Side-chain requirements for a minibinder against a transthyretin-like protein

A site built from strands and loops asks a binder to cover greasy side chains while also finding partners for exposed backbone groups and nearby charges. Such a site, on a transthyretin-like family protein from Strongyloidea, was the target for a 77-residue minibinder. All structures and binding effects described here were predicted by computation, and none was measured.

Target sequence, possibly one domain of the protein: MYQMRLLIIFALAICSSSIRQQSVAVSGRLMCGDRPAAGVKVKLWDEDDGPDPDDVLDEAYTDEGGAFFLKGSERELTNIDPVVKVYHDCDDGILPGQRKVKFYIPDTYISSGSTPKRVFNLGMINLEIIFAKEERVFF

Starting binder: DYYEENLERFLRLARREGISRREARRLFQALHNAYVLAMSELREDVDWAAFVERQEAKYADNPRVRELFREFARLLQ

The two are predicted to dock like this:
Amino acid sequence: MYQMRLLIIFALAICSSSIRQQSVAVSGRLMCGDRPAAGVKVKLWDEDDGPDPDDVLDEAYTDEGGAFFLKGSERELTNIDPVVKVYHDCDDGILPGQRKVKFYIPDTYISSGSTPKRVFNLGMINLEIIFAKEERVFF
Amino acid sequence: DYYEENLERFLRLARREGISRREARRLFQALHNAYVLAMSELREDVDWAAFVERQEAKYADNPRVRELFREFARLLQ
């Protein structure tokens, strides 16, 4: 029969193993009108109450064709809320700061474990278009 | 890639409707941006064909463009 100490050790092990490893991957291509949006900063974030001040799961700059691929994982008690954040100056003239656009990843693309089983493909996004919820950010 | 395949189909239909390749490409880019934003807002997969089917109403004042979206929705069925 279990002793109090054995039950506590077993419960701690179960609690530790029940914090879910979750992973996600995303790809896409960014355009500015008819031209690839190359060198654009893209970040993959987890937006829930992460315990870490740095919630960035991955980041990159788009390549010469405007393409990017990001993947990341995190161990969280609740479902992660993954989002792609794009920081760009497309069609922005000389205005200070950058335009910031967010694309949340559908929950069905979140995989159990550290290796994503699916890649959310954004396809081709034209950044010239003003997005209703975009922001202006300053670094 | 689904984007390029769908774009080429859309451009073919647009030519039949007398819509320039440049305008058709812009329409498709706007359509696709809206699709991605819909999935972002919902945090859910959205059926591409069903989404496209709903878009023709936006173009009530442009019969050629509305017909283009109608034809494209049928193609996806």

At the start, the binder's first helix lay against target Asn121, Gly123 and Met124. Its second helix crossed a nonpolar patch including target Phe103, Leu122 and Ile125, and the following loop reached target Asp81 and Arg118. Each round edited the binder and compared the result with the reference, the best design up to that point.

In round 1, Ala30→Arg + Leu37→Gln, both in the second helix, raised predicted affinity. Position 30 only grazed target Ile129 before and after. Gln37 kept leucine's contact with target Phe131 but left Phe103, and binder Glu41 lost its salt bridge to target Lys133. These contacts do not explain the gain. Both edits were carried forward as the new reference.

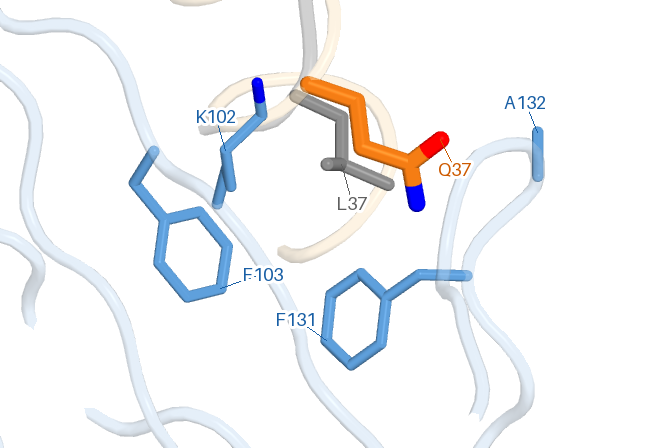
Leu37→Gln beside target Phe103 and Phe131, with the old side chain gray, the new one orange and target residues blue. Each close-up shows one of several predicted models, with close polar atoms joined by dashes; a bond that most other predictions lack is treated as absent in the text.

Round 2 made the loop edits Arg43→Tyr + Glu44→Met, and the variant was predicted to bind more weakly. Tyr43 preserved the contact with target Tyr104 and the backbone hydrogen bond to Asp107, but a neutral ring could not replace the salt bridge to Asp81. That loss seemed the likelier cause, since position 44 merely brushed target Pro106 either way.

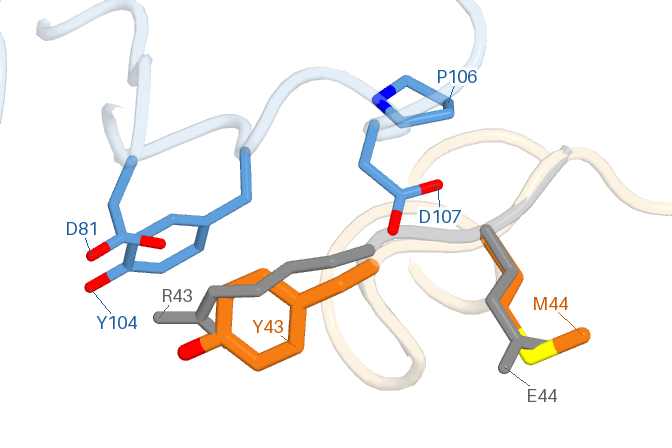
Arg43→Tyr + Glu44→Met with target Asp81, Tyr104, Pro106 and Asp107.

With Glu44→Met + Asp45→Asn in round 3, predicted affinity was essentially unchanged. Asn45 traded the salt bridge to target Arg118 for a hydrogen bond to Thr108, Met44 stayed peripheral, and binder Gln37 left target Phe131. Methionine thus appeared tolerable, strengthening the case for Arg43. The reference stayed.

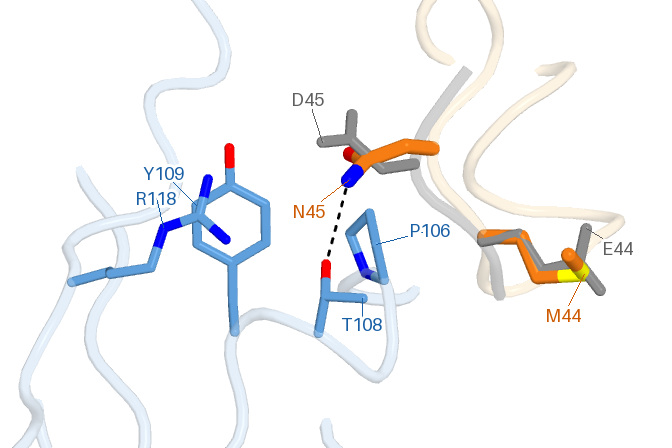
Glu44→Met + Asp45→Asn with target Pro106, Thr108 and Arg118.

Round 4 combined Asp1→Leu + Arg43→Ile, and predicted affinity fell sharply. The variant could not be placed reliably on the target, so its contacts were unknown. Asp1, at the amino terminus, had held no stable contact, making removal of the charge facing target Asp81 the more plausible cause.

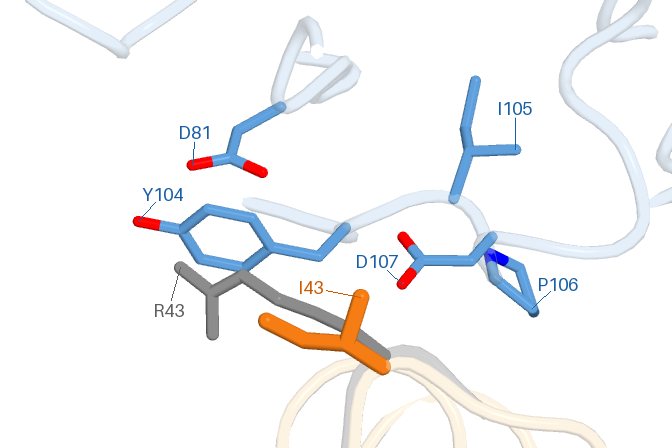
Arg43→Ile with target Asp81, Tyr104 and Asp107.

Gln29→Val + Ser40→Trp, in the second helix, was predicted in round 5 to bind far more weakly. No dependable binding mode emerged. Gln29 had hydrogen-bonded to target Asn126, while Ser40 had nestled against Phe103 and Tyr104 and bonded to the latter's backbone. Valine lacks a polar side chain, and tryptophan may have been too large for serine's niche.

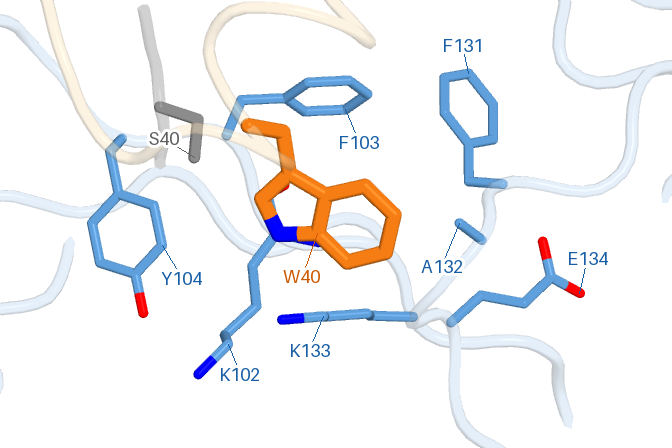
Ser40→Trp with target Phe103, Tyr104 and Phe131.

In round 6, Ser40→Ala + Arg43→Ile also brought a steep fall in predicted affinity, leaving the binder's placement uncertain. Alanine is small enough to fit, but the pair removed both the hydroxyl serving target Tyr104 and the charge serving Asp81. Their separate costs could not be resolved.

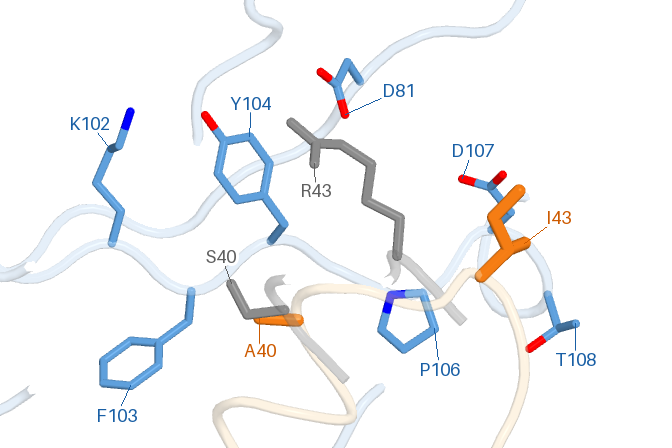
Ser40→Ala + Arg43→Ile, overlaid on the reference pose, with target Asp81, Phe103 and Tyr104.

Round 7 introduced Glu4→Asp + Glu44→Tyr, which was predicted to bind much more weakly and gave no trustworthy complex. Glu4, in the first helix, had formed a salt bridge with target Arg29, and Glu44 had hardly engaged Pro106. Since aspartate keeps the charge and position 44 had accepted methionine, the old contacts offered little explanation.

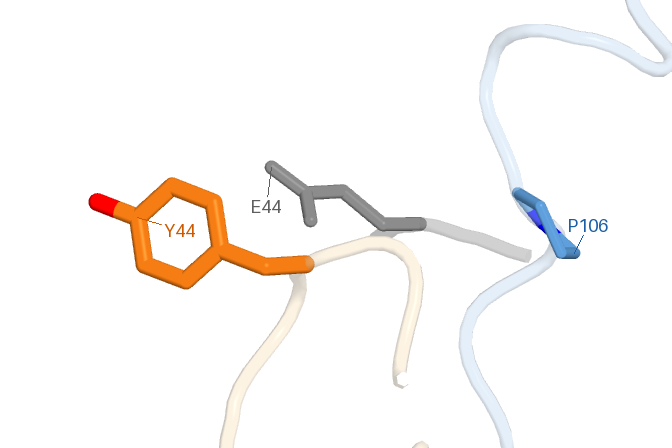
Glu44→Tyr with target Pro106.

Predicted affinity dropped steeply with Tyr3→Leu + Arg30→Trp in round 8. Trp30 rested more fully on target Ile129, but in the first helix Leu3 met Gly123 in place of Met124, and neighbouring Tyr2 lost its hold on target Asn121 and Gly123. The ring at position 3 may have helped to seat this end of the binder.

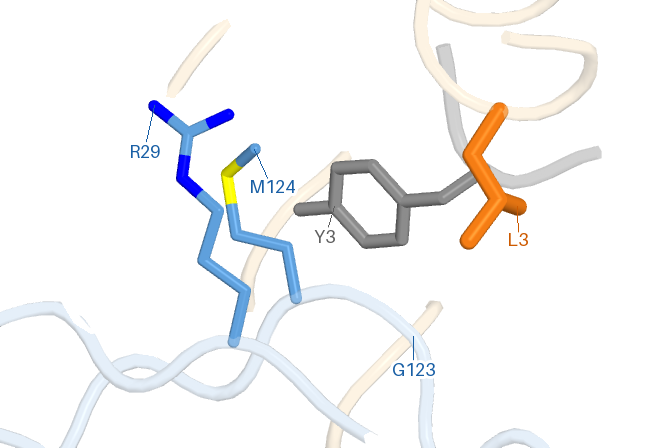
Tyr3→Leu with target Gly123 and Met124.

Round 9, Glu4→Asp + Gln37→Phe, left predicted affinity about level and was not adopted. Asp4 retained the salt bridge to target Arg29, shifting suspicion for round 7 toward Tyr44. Phe37 contacted target Ala132 instead of Phe131, while binder His32 lost its contact with target Gly123 and its backbone bond to Met124.

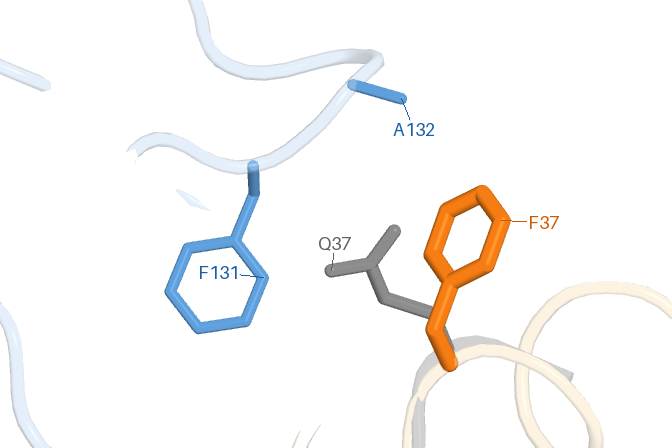
Gln37→Phe with target Phe131 and Ala132.

The round 10 variant, Tyr3→Val + Glu44→Asp, was predicted to bind far more weakly. The short valine scarcely reached target Gly123 and Met124, and binder Tyr2 again lost its contacts. Asp44 only skimmed target Pro106 and Thr108, so the disturbed first helix was the likelier explanation.

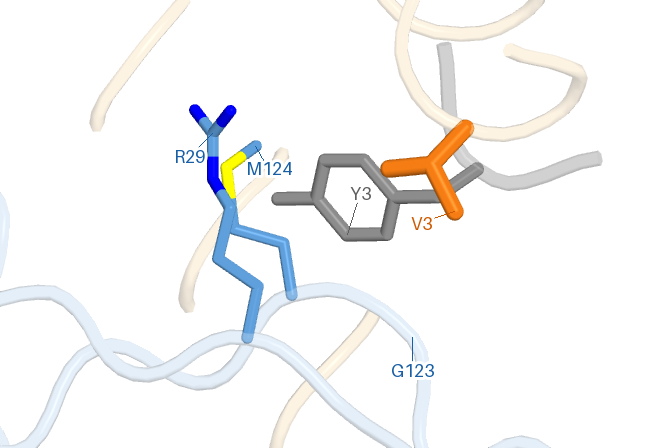
Tyr3→Val with target Gly123 and Met124.

For Ser40→Ile + Glu44→Tyr in round 11, predicted affinity fell a long way, and no reliable placement was found. Isoleucine puts branched bulk where a hydroxyl had bonded to the backbone of target Tyr104. Tyr44 was already suspect, however, so neither edit could be singled out.

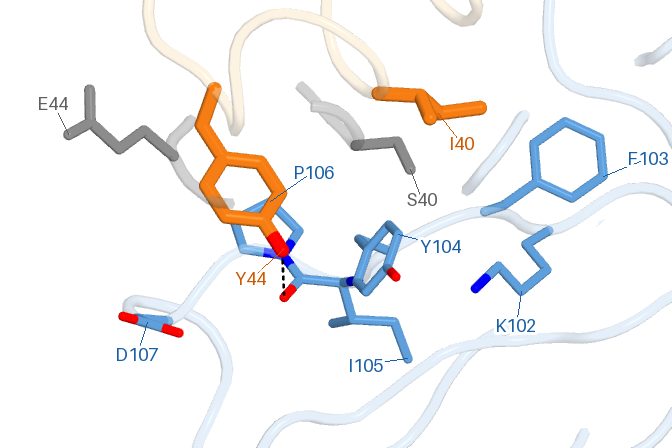
Ser40→Ile + Glu44→Tyr with target Phe103, Tyr104 and Pro106.

Round 12 applied Tyr2→Thr + Tyr3→Leu, with a large fall in predicted affinity. Tyr2 had lain against target Asn121 and Gly123 and hydrogen-bonded to their backbone, whereas Thr2 made no lasting contact. Leu3 touched target Gly123 and Met124, but binder His32 lost its contacts with both, and Asp45 gained one with target Tyr109. Smaller side chains apparently could not substitute for broad rings on this strand edge.

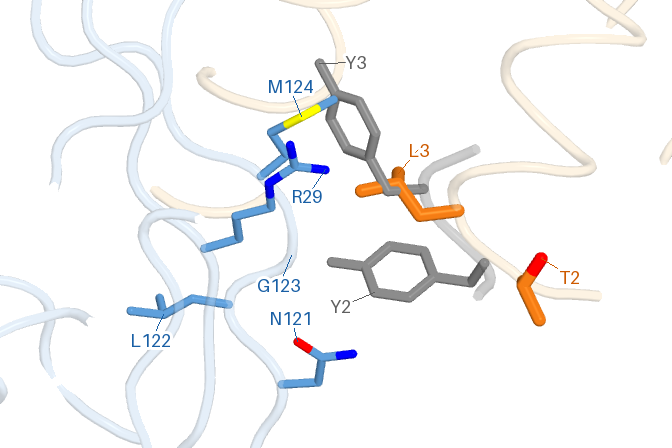
Tyr2→Thr + Tyr3→Leu with target Asn121, Gly123 and Met124.

Gln29→Ala + Arg43→Ile lowered predicted affinity in round 13. Ala29 lost the hydrogen bond to target Asn126, and Ile43 kept Tyr104 but gave up Asp81 and the backbone bond to Asp107. Binder Gln37 and Met39 also left target Phe131 and Pro106, respectively. The fall was milder than in earlier Ile43 variants, suggesting that the accompanying edits mattered too.

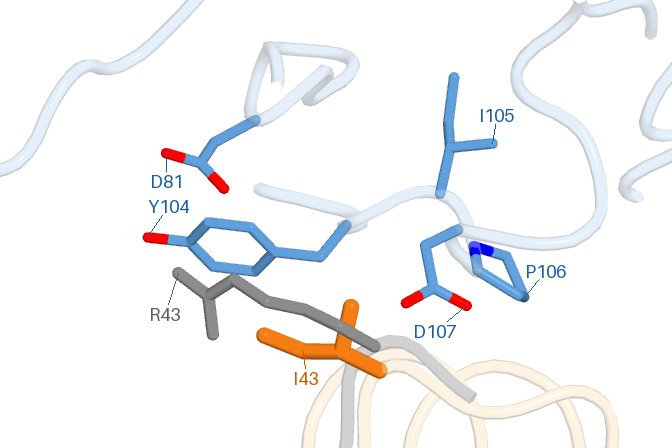
Arg43→Ile with target Asp81, Tyr104, Pro106 and Asp107.

In round 14, Arg30→Lys + Val36→Leu made no appreciable difference to predicted affinity, and the reference stood. Lys30 remained at the fringe of target Ile129. Leu36, midway along the second helix, covered target Phe103, Leu122 and Ile125 as valine had, so this nonpolar patch seemed to accept either branched side chain.

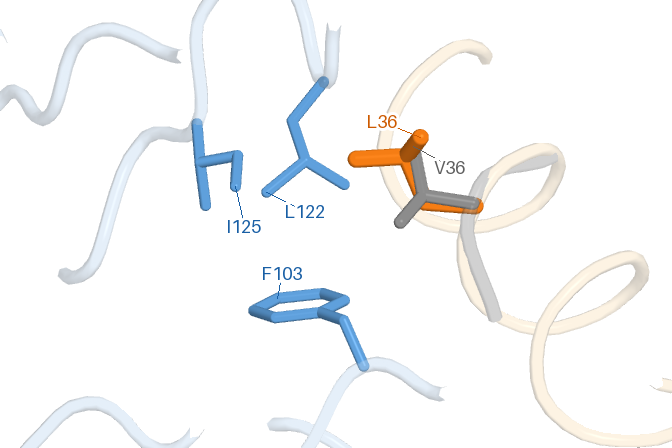
Val36→Leu with target Phe103, Leu122 and Ile125.

Round 15 paired Tyr3→Phe + Glu41→Tyr, giving a variant predicted to bind more weakly. Phe3 kept target Met124 and added Gly123, while Tyr41, late in the second helix, lost glutamate's faint contact with target Lys133. Binder His32 loosened as in round 9, where predicted affinity had held, so the contacts gave no clear cause.

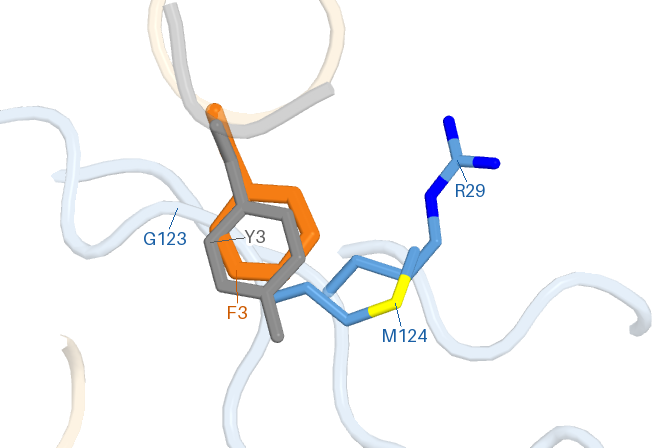
Tyr3→Phe with target Gly123 and Met124.

Predicted affinity fell with Gln29→Asn + Val36→Ala in round 16. Asn29 touched target Asn126 without hydrogen-bonding to it, and Ala36 reached Phe103 but neither Leu122 nor Ile125. Binder Tyr2 lost its contacts, although Asp45 gained a hydrogen bond to target Tyr109. Both shortened side chains may have left the central interface underfilled.

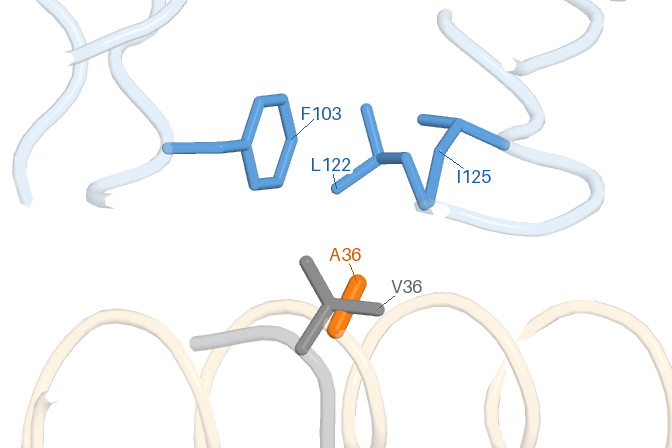
Val36→Ala with target Phe103, Leu122 and Ile125.

The loop edits of round 17, Glu44→Arg + Asp45→Glu, were predicted to bind more tightly. Glu45 kept the salt bridge to target Arg118, hydrogen-bonded to Thr108 and settled against Pro106 and Tyr109. Its extra methylene plausibly let it reach these partners together. Arg44 only skirted target Pro106 and Asp107, though its positive charge may have helped near that aspartate. Both edits entered the reference.

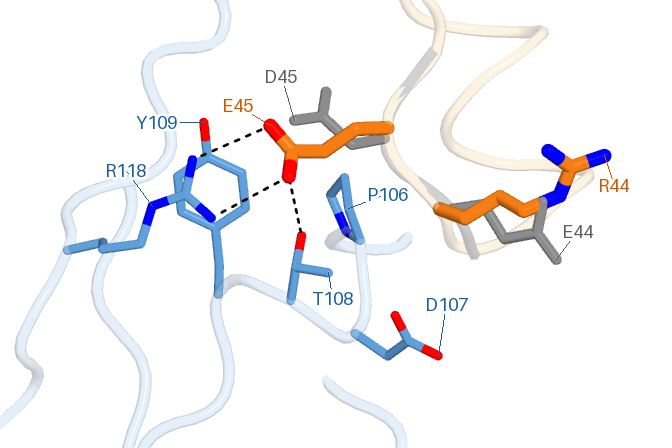
Glu44→Arg + Asp45→Glu with target Pro106, Asp107, Thr108, Tyr109 and Arg118.

Round 18 tested Tyr3→Phe + Gln29→Asp, and predicted affinity stayed much the same. Phe3 covered target Gly123 and Met124 as tyrosine had, suggesting that the ring mattered more than its hydroxyl. Asp29 left target Met124 but kept the hydrogen bond to Asn126. Binder His32 gained contact with target Met124, and Asp1 lost a salt bridge to target Arg29 present in this reference. Neither edit was retained.

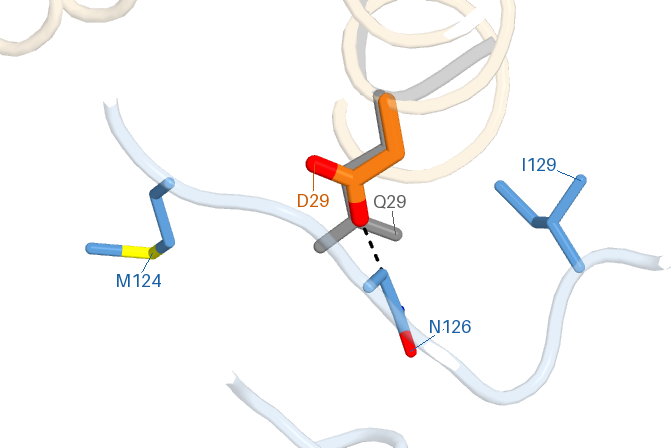
Gln29→Asp with target Met124, Asn126 and Ile129.

The best design overall came from round 17 and carried Ala30→Arg + Leu37→Gln + Glu44→Arg + Asp45→Glu. It was predicted to bind more tightly than the starting binder, with a confidently modelled interface.

Final binder: DYYEENLERFLRLARREGISRREARRLFQRLHNAYVQAMSELRREVDWAAFVERQEAKYADNPRVRELFREFARLLQ

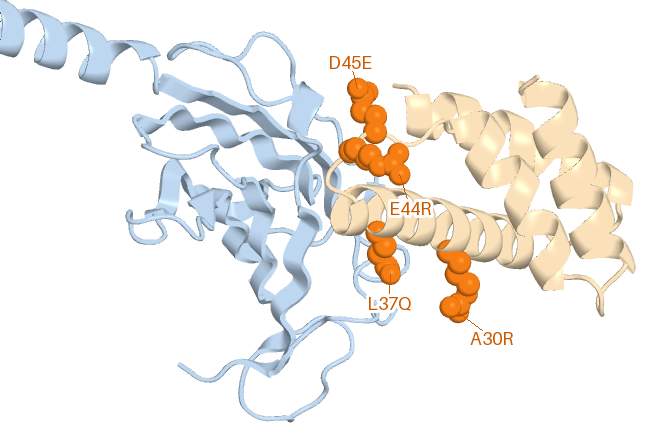
The final complex, with the target pale blue, the binder pale orange and side chains differing from the start as orange spheres.

Although paired edits limited attribution, the predictions favored a nonpolar centre flanked by well-matched polar groups. Around target Asn121 to Met124, they favored tyrosine at binder position 2 and an aromatic ring at 3. Position 36 suited valine or leucine over target Phe103, Leu122 and Ile125. Position 29 suited a hydrogen-bond partner for target Asn126, and 40 a small serine bonded to the backbone of target Tyr104. In the loop, they favored Arg43 opposite target Asp81, and Arg44 together with Glu45, the latter reaching target Thr108 and Arg118. Binder His32 and Met39 also contributed contacts but were never varied, while positions 30 and 37 appeared more tolerant. The predictions argued against shrinking positions 2, 3 or 36, replacing Ser40 with nonpolar residues, removing the charge at 43, and placing tyrosine at 41 or 44.